The target is a PASTA domain-containing protein from Streptomyces.

Target sequence: MSEKDEPNEPLPVMSEKKSEAWARHFAASMARSARVMVDDSTERPKVQGCTGKNGETAGDGRFSMDYAVRAPLPVADHATAVGRVREALEERGYEITGYQELQGDEPSVILEAVSRKDGFSVAVEGLPSSESLLFSVSTPCLLPPGAKQEKV

Starting minibinder sequence: MEDLVDILKKNPKLYFYFRRLYRRFMFDDDDEEKKKDFKELKKYAYKLVKDNPKYYDKMKEYDEDYDDDDNEEYREAMLKVFHQIANALR

Predicted starting complex, target first:
Amino acid sequence: MSEKDEPNEPLPVMSEKKSEAWARHFAASMARSARVMVDDSTERPKVQGCTGKNGETAGDGRFSMDYAVRAPLPVADHATAVGRVREALEERGYEITGYQELQGDEPSVILEAVSRKDGFSVAVEGLPSSESLLFSVSTPCLLPPGAKQEKV
Amino acid sequence: MEDLVDILKKNPKLYFYFRRLYRRFMFDDDDEEKKKDFKELKKYAYKLVKDNPKYYDKMKEYDEDYDDDDNEEYREAMLKVFHQIANALR
């Protein structure tokens, strides 16, 4: 079955506030799977404008939420914890798009996954210098409530 | 012109490093590190899209149209390109 990729397909509608809450919930779920406690003081929500698949821009306020938060964890436990997150994401239907153990100046364990149905992208990265895991969540392109989606 | 998705799939290590750097840029609080990360993101983005004229030429236009890397419109336009690349395989 050929997949149709229309630049004007309806965008999901979600407010910035709800998108942050959703991303925070996802990050908390990953942290529970990793058996770690998030450090709420480290949370960083960021809003980024998004474009169409071919770089088309619009004036309708479309955006994505990029959210991150850290949780303390000794380096020796990073690989095991990331493995637990991988299993949990696979059980939820996420596709693992990357897993690497990086060497060099800042060695780390990194996991990436995506939901093809929902368009959410998530990552977990071990940060050895700060002895923590970094959880990140990126939403698909979203349209604010009340905005009319522009054709591009 | 080669589709961006196909290009990124053919360059998995370079694309992985780009995504890692993009996340660091988005969540780094230090202004000097953000400036360094932005420069590196641009370098990697150019390498990734060199065979896709649509993205390559767009980035070139932004670099040619703006004289100051600190220009807000320039940075916003370029960040949208980086975001699209980072999420292209979603």

All structures and changes in binding described here are computational predictions, and none is confirmed by measurement.

## Mutant 1: K54R+Y55S

In binder helix 4, K54 packs against target N54 and hydrogen-bonds to its backbone, while Y55 bonds to the backbone of target K53. The interaction between the target and the K54R+Y55S variant is predicted to be unaffected, so the starting design remains the current lead. Arginine keeps the packing, but serine makes no stable contact and both hydrogen bonds disappear, suggesting that they contribute little.

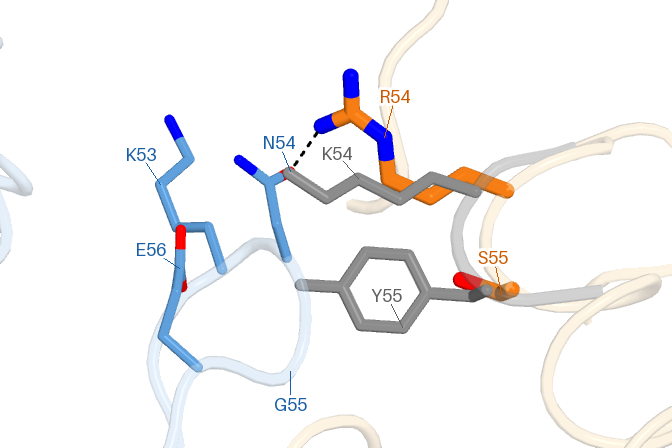
K54R+Y55S beside target K53 and N54, with old side chains in gray, new ones in orange and target residues in blue. Each close-up shows one of several predicted models, with close polar atoms joined by dashes; the description keeps to bonds found in a majority of the models.

## Mutant 2: R19V+R20Q

In binder helix 2, R19 forms a salt bridge with target E112. R20 forms another with target E125, packs against L102 and I110, and bonds to the E106 backbone. Following R19V+R20Q, the binder is predicted to bind far more weakly than the current lead. No reliable complex is obtained. Removing positive charge opposite the glutamates is a plausible cause, although the two substitutions cannot be separated.

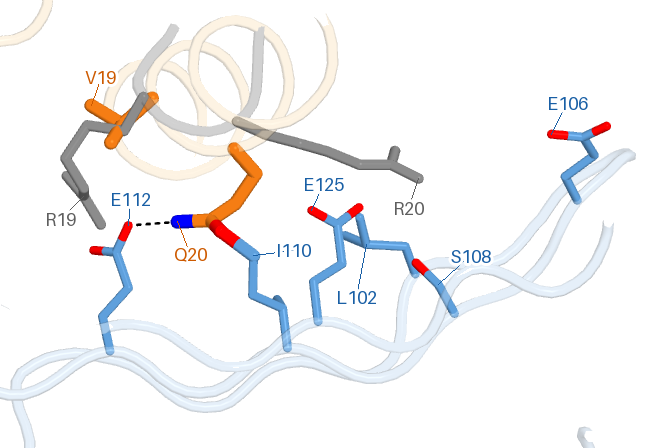
R19V+R20Q near target I110, E112 and E125.

## Mutant 3: Y17I+M26A

Also in helix 2, Y17 rests on target L102, and M26 on target K46 and D66. The modelled Y17I+M26A complex binds less tightly than the current lead. Its arrangement is too uncertain to assign contacts, but the smaller side chains may no longer reach the target's strands.

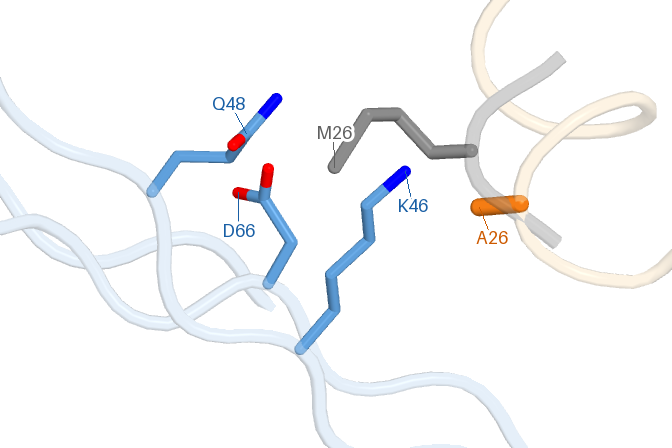
M26A opposite target K46, Q48 and D66.

## Mutant 4: Y55L+N87M

Binder Y55 bonds to the backbone of target K53, while N87, in helix 5, only grazes target S138. For Y55L+N87M, the computed result is enhanced binding, and this mutant becomes the current lead. Leucine packs against target N54 and methionine against S138. The longer, flexible methionine may fill space that asparagine leaves open, though either substitution could be responsible.

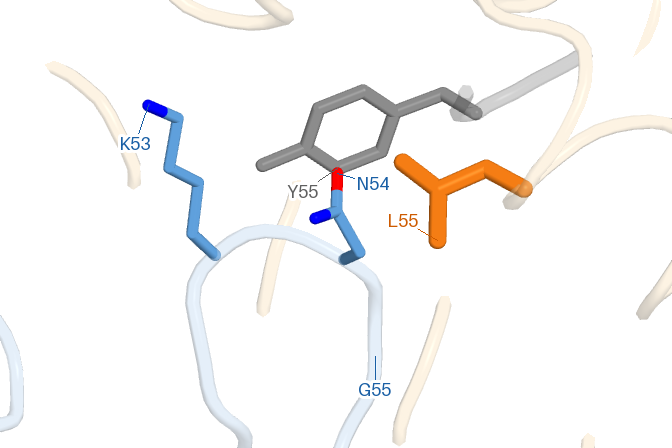
Y55L beside target K53, N54 and G55.

## Mutant 5: F16T+K54H

Binder F16, in helix 2, lies across target Q100, I110 and E112, and K54 lies against target N54. With F16T+K54H, the predicted interaction suffers relative to the current lead. Histidine preserves the N54 contact, whereas threonine only brushes Q100. The likelier cause is therefore the loss of nonpolar bulk over I110.

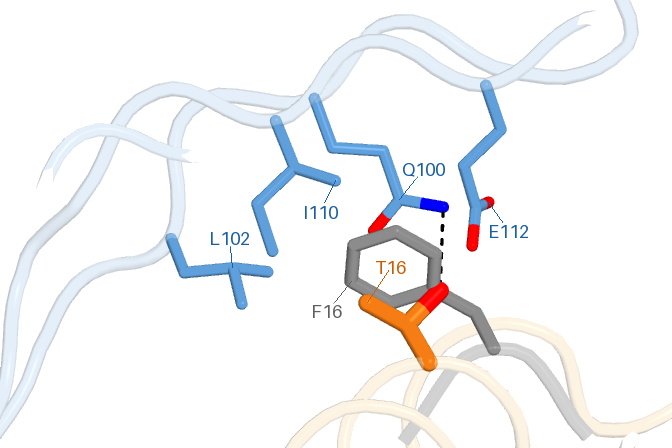
F16T facing target Q100, I110 and E112.

## Mutant 6: L79V+A88P

In binder helix 5, L79 skims target Q48 and A88 has no persistent partner. Following L79V+A88P, the binder is expected to bind about as strongly as before, and the current lead stands. Valine still skims Q48, and proline gains no contact. Proline usually disrupts helices, but may be tolerated this close to the chain's end.

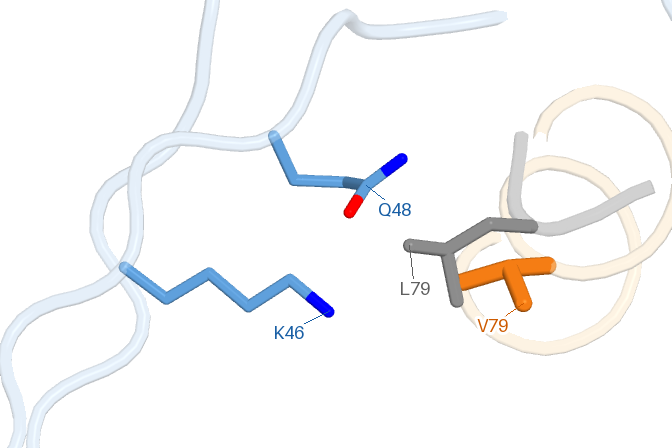
L79V near target K46 and Q48.

## Mutant 7: F16L+R20K

Binder F16 covers target Q100, I110 and E112, while R20 touches I110 and pairs with E125. The F16L+R20K complex is predicted to be about as tight as that of the current lead, which is retained. Leucine covers the same residues plus target G98, and lysine keeps the salt bridge while packing on L102, I110 and E125. Nonpolar bulk and positive charge appear to matter more here than the exact side chains.

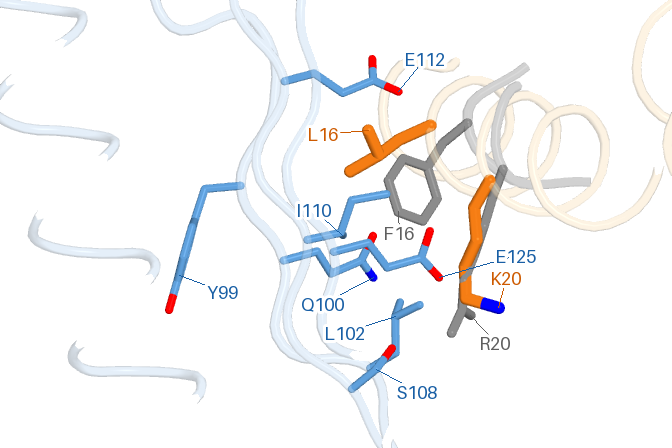
F16L+R20K against target Q100, L102, I110, E112 and E125.

## Mutant 8: R23M+R90H

Binder R23, in helix 2, packs on target A123 and E112 and forms a salt bridge with the latter. The terminal R90 contacts target S121, P140 and the T139 backbone. For R23M+R90H, the prediction is severely impaired binding compared with the current lead. No dependable binding arrangement emerges. Methionine cannot pair with E112 and histidine lacks arginine's reach, so either change could explain the loss.

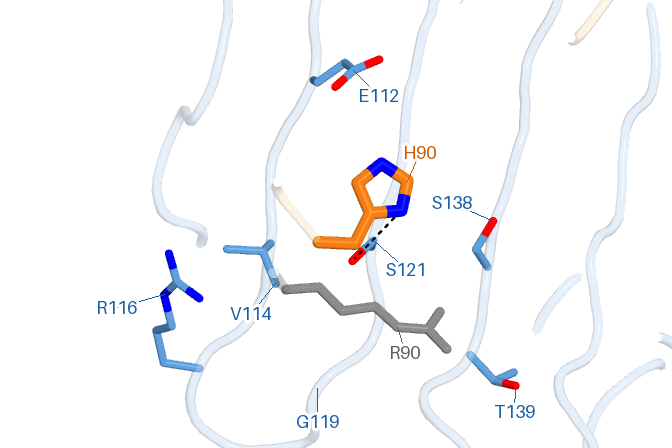
R90H near target S121, S138 and T139.

## Mutant 9: L55F+L89K

Binder L55 packs against target N54, and L89, in the tail, bonds through its backbone to target R116. The computed interaction is essentially unaffected by L55F+L89K, leaving the current lead in place. Phenylalanine keeps the N54 contact, while lysine only grazes target R116 and S121. The tail's hydrogen bond to R116 seems dispensable.

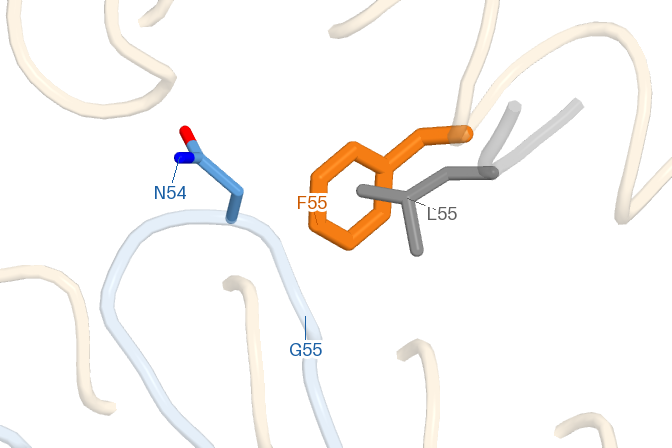
L55F beside target N54 and G55.

## Mutant 10: K54I+L89S

Binder K54 rests on target N54, and the L89 backbone bonds to target R116. Following K54I+L89S, predicted binding is about as strong as before, and the current lead is kept. Isoleucine still packs on N54, and serine makes only glancing contact with R116. Position 54 apparently needs no charge to sit against this neutral loop residue.

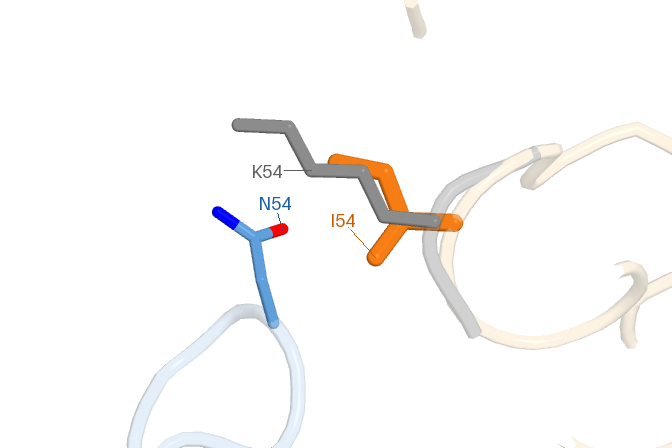
K54I beside target N54.

## Mutant 11: L21F+E40K

Neither binder L21, in helix 2, nor E40, in helix 3, contacts the target consistently. The modelled L21F+E40K complex binds more tightly than the current lead, and this mutant takes its place. The new side chains also lack stable contacts, so they offer no direct explanation. Elsewhere, binder R24 gains a salt bridge with target E125, F27 packs on target K46, and Y22 switches its hydrogen bond from target D66 to Q48. Helix 2 may be seated slightly differently.

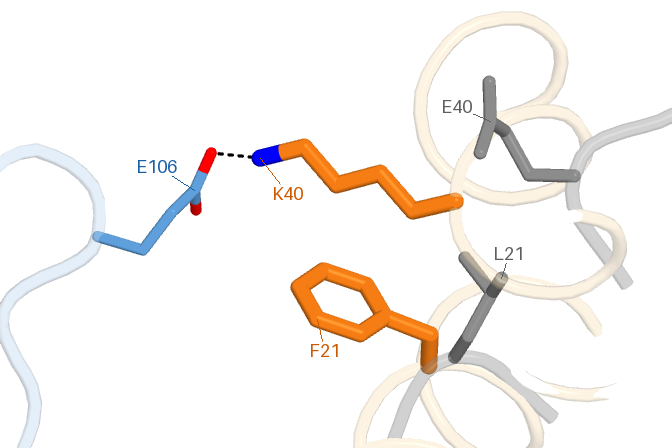
L21F+E40K near target E106.

## Mutant 12: D28A+L55Y

Binder D28, in the loop after helix 2, forms a salt bridge with target R70, while L55 now has no regular partner. For D28A+L55Y, the predicted consequence is enhanced binding, making this the current lead. The restored tyrosine bonds to the backbone of target K53 again, and alanine only brushes target R44 and R70. Binder D29 now packs on R70, and R20 and R24 on target E125. A small residue at 28 may let the loop settle closer, although the tyrosine could also contribute.

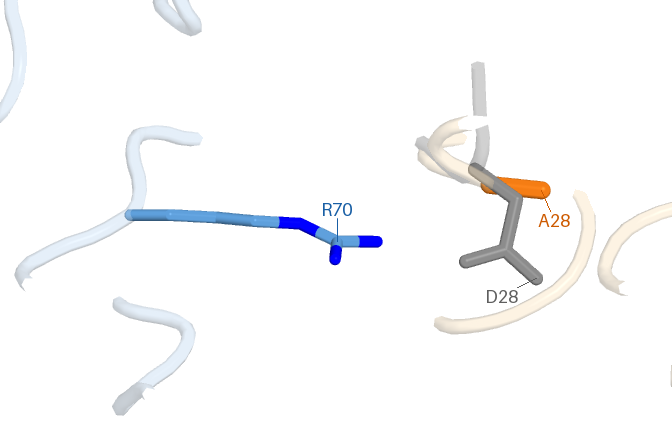
D28A opposite target R70.

## Mutant 13: V5D+F27I

Binder V5, in helix 1, has no lasting target contact. F27, in helix 2, packs against target R44, K46, D66, Y67 and A68, and its backbone bonds to R70. The predicted interaction suffers greatly with V5D+F27I, relative to the current lead. Aspartate gains a salt bridge with target K53. Isoleucine packs on target R44, A68, R70 and L134 but loses K46, D66, Y67 and the hydrogen bond. A branched side chain probably covers this surface less well than a flat ring, though burying or misplacing the new charge could also hurt.

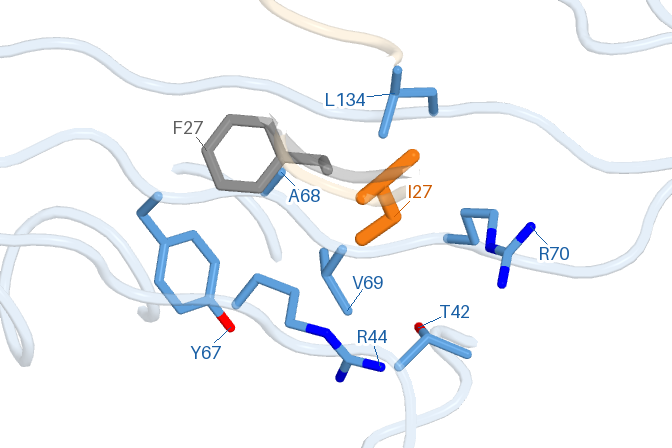
F27I among target R44, Y67, A68, R70 and L134.

## Mutant 14: F16H+F27Q

Binder F16 sits on target Q100, I110 and E112, and F27 on the patch around target A68. Following F16H+F27Q, the binder is expected to bind much more weakly than the current lead. Histidine loses E112. Glutamine bonds to target R70 and the T42 backbone but, like isoleucine, gives up K46, D66 and Y67. The new hydrogen bonds apparently cannot compensate for reduced nonpolar packing at one or both sites.

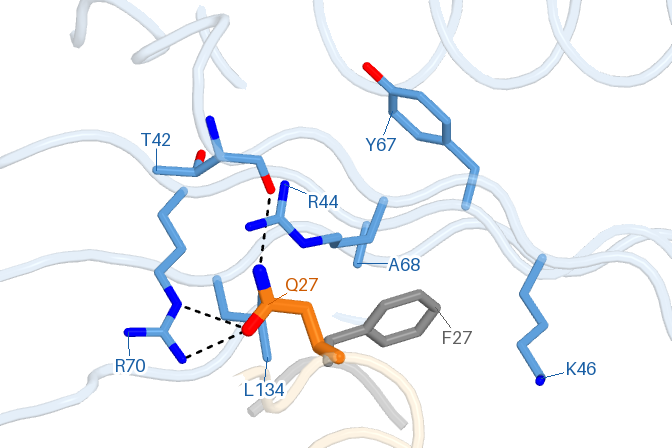
F16H+F27Q, shown at position 27 with target T42, R44, A68 and R70.

## Mutant 15: A28M+K40Q

Binder A28 lightly touches target R44 and R70, and K40 now grazes target E106. The A28M+K40Q complex is computed to bind less tightly than the current lead. Methionine only skims target R70 and L127, glutamine has no stable partner, and binder D29 and E33 both lose R70. Added bulk may displace the loop, or the lost charge near E106 may matter.

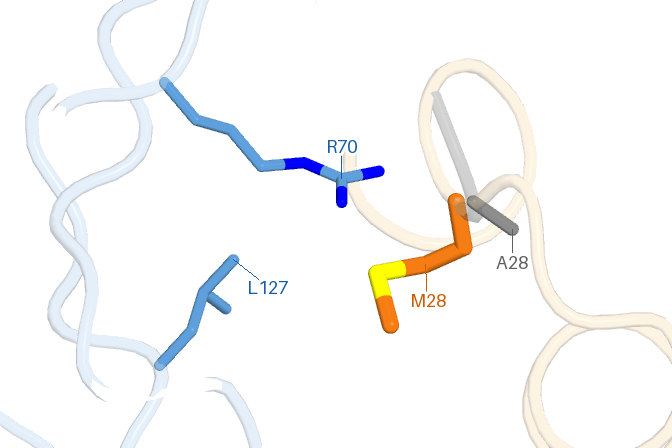
A28M near target R70 and L127.

## Mutant 16: R19Y+L79Y

Binder R19 forms a salt bridge with target E112, and L79 makes marginal contact with target Q48. For R19Y+L79Y, binding is predicted to be greatly impaired, and the current lead stands. Y19 only brushes E112, while Y79 packs on target K46 and Q48 and binder F27 loses K46. The missing salt bridge is a likely cause, consistent with mutant 2, but Y79 may also crowd the interface.

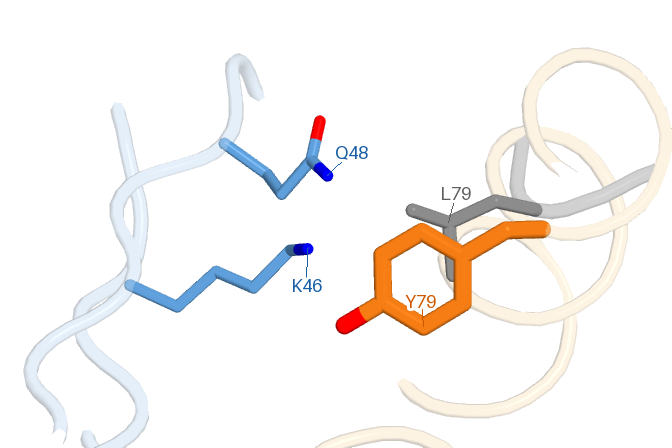
L79Y against target K46 and Q48.

## What the target favors

The best design overall is mutant 12, which carries L21F+D28A+E40K+N87M relative to the start and is predicted to bind far better, with a confidently modelled interface.

Final sequence: MEDLVDILKKNPKLYFYFRRFYRRFMFADDDEEKKKDFKKLKKYAYKLVKDNPKYYDKMKEYDEDYDDDDNEEYREAMLKVFHQIAMALR

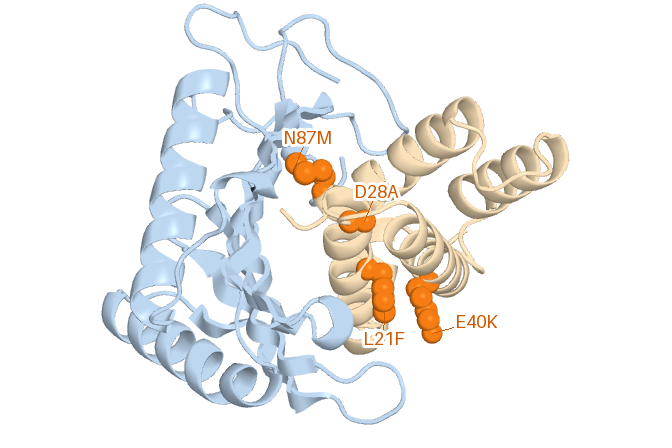
The final complex, with the target in pale blue, the binder in pale orange and side chains that differ from the start as orange spheres.

The predictions favor an interface carried by binder helix 2, although paired substitutions leave every individual assignment an inference. Positions 19, 20, 23 and 24 present positive side chains to target E112 and E125, with lysine accepted at 20. Position 16 suits phenylalanine or leucine over target I110, and position 27 suits phenylalanine on the patch around target A68. Y17 and M26 add packing alongside them.

Around this core, the predictions favor keeping F21 and K40, a small residue at 28, and R90, which pairs with target D66 in the final model. Methionine at 87 packs there against target S64, P140 and C141. Binder positions 54, 55, 88 and 89 appear permissive. The changes to avoid are neutralizing the helix 2 arginines, making position 16 small or polar, removing the ring at 27, and possibly adding bulk at 28 or 79.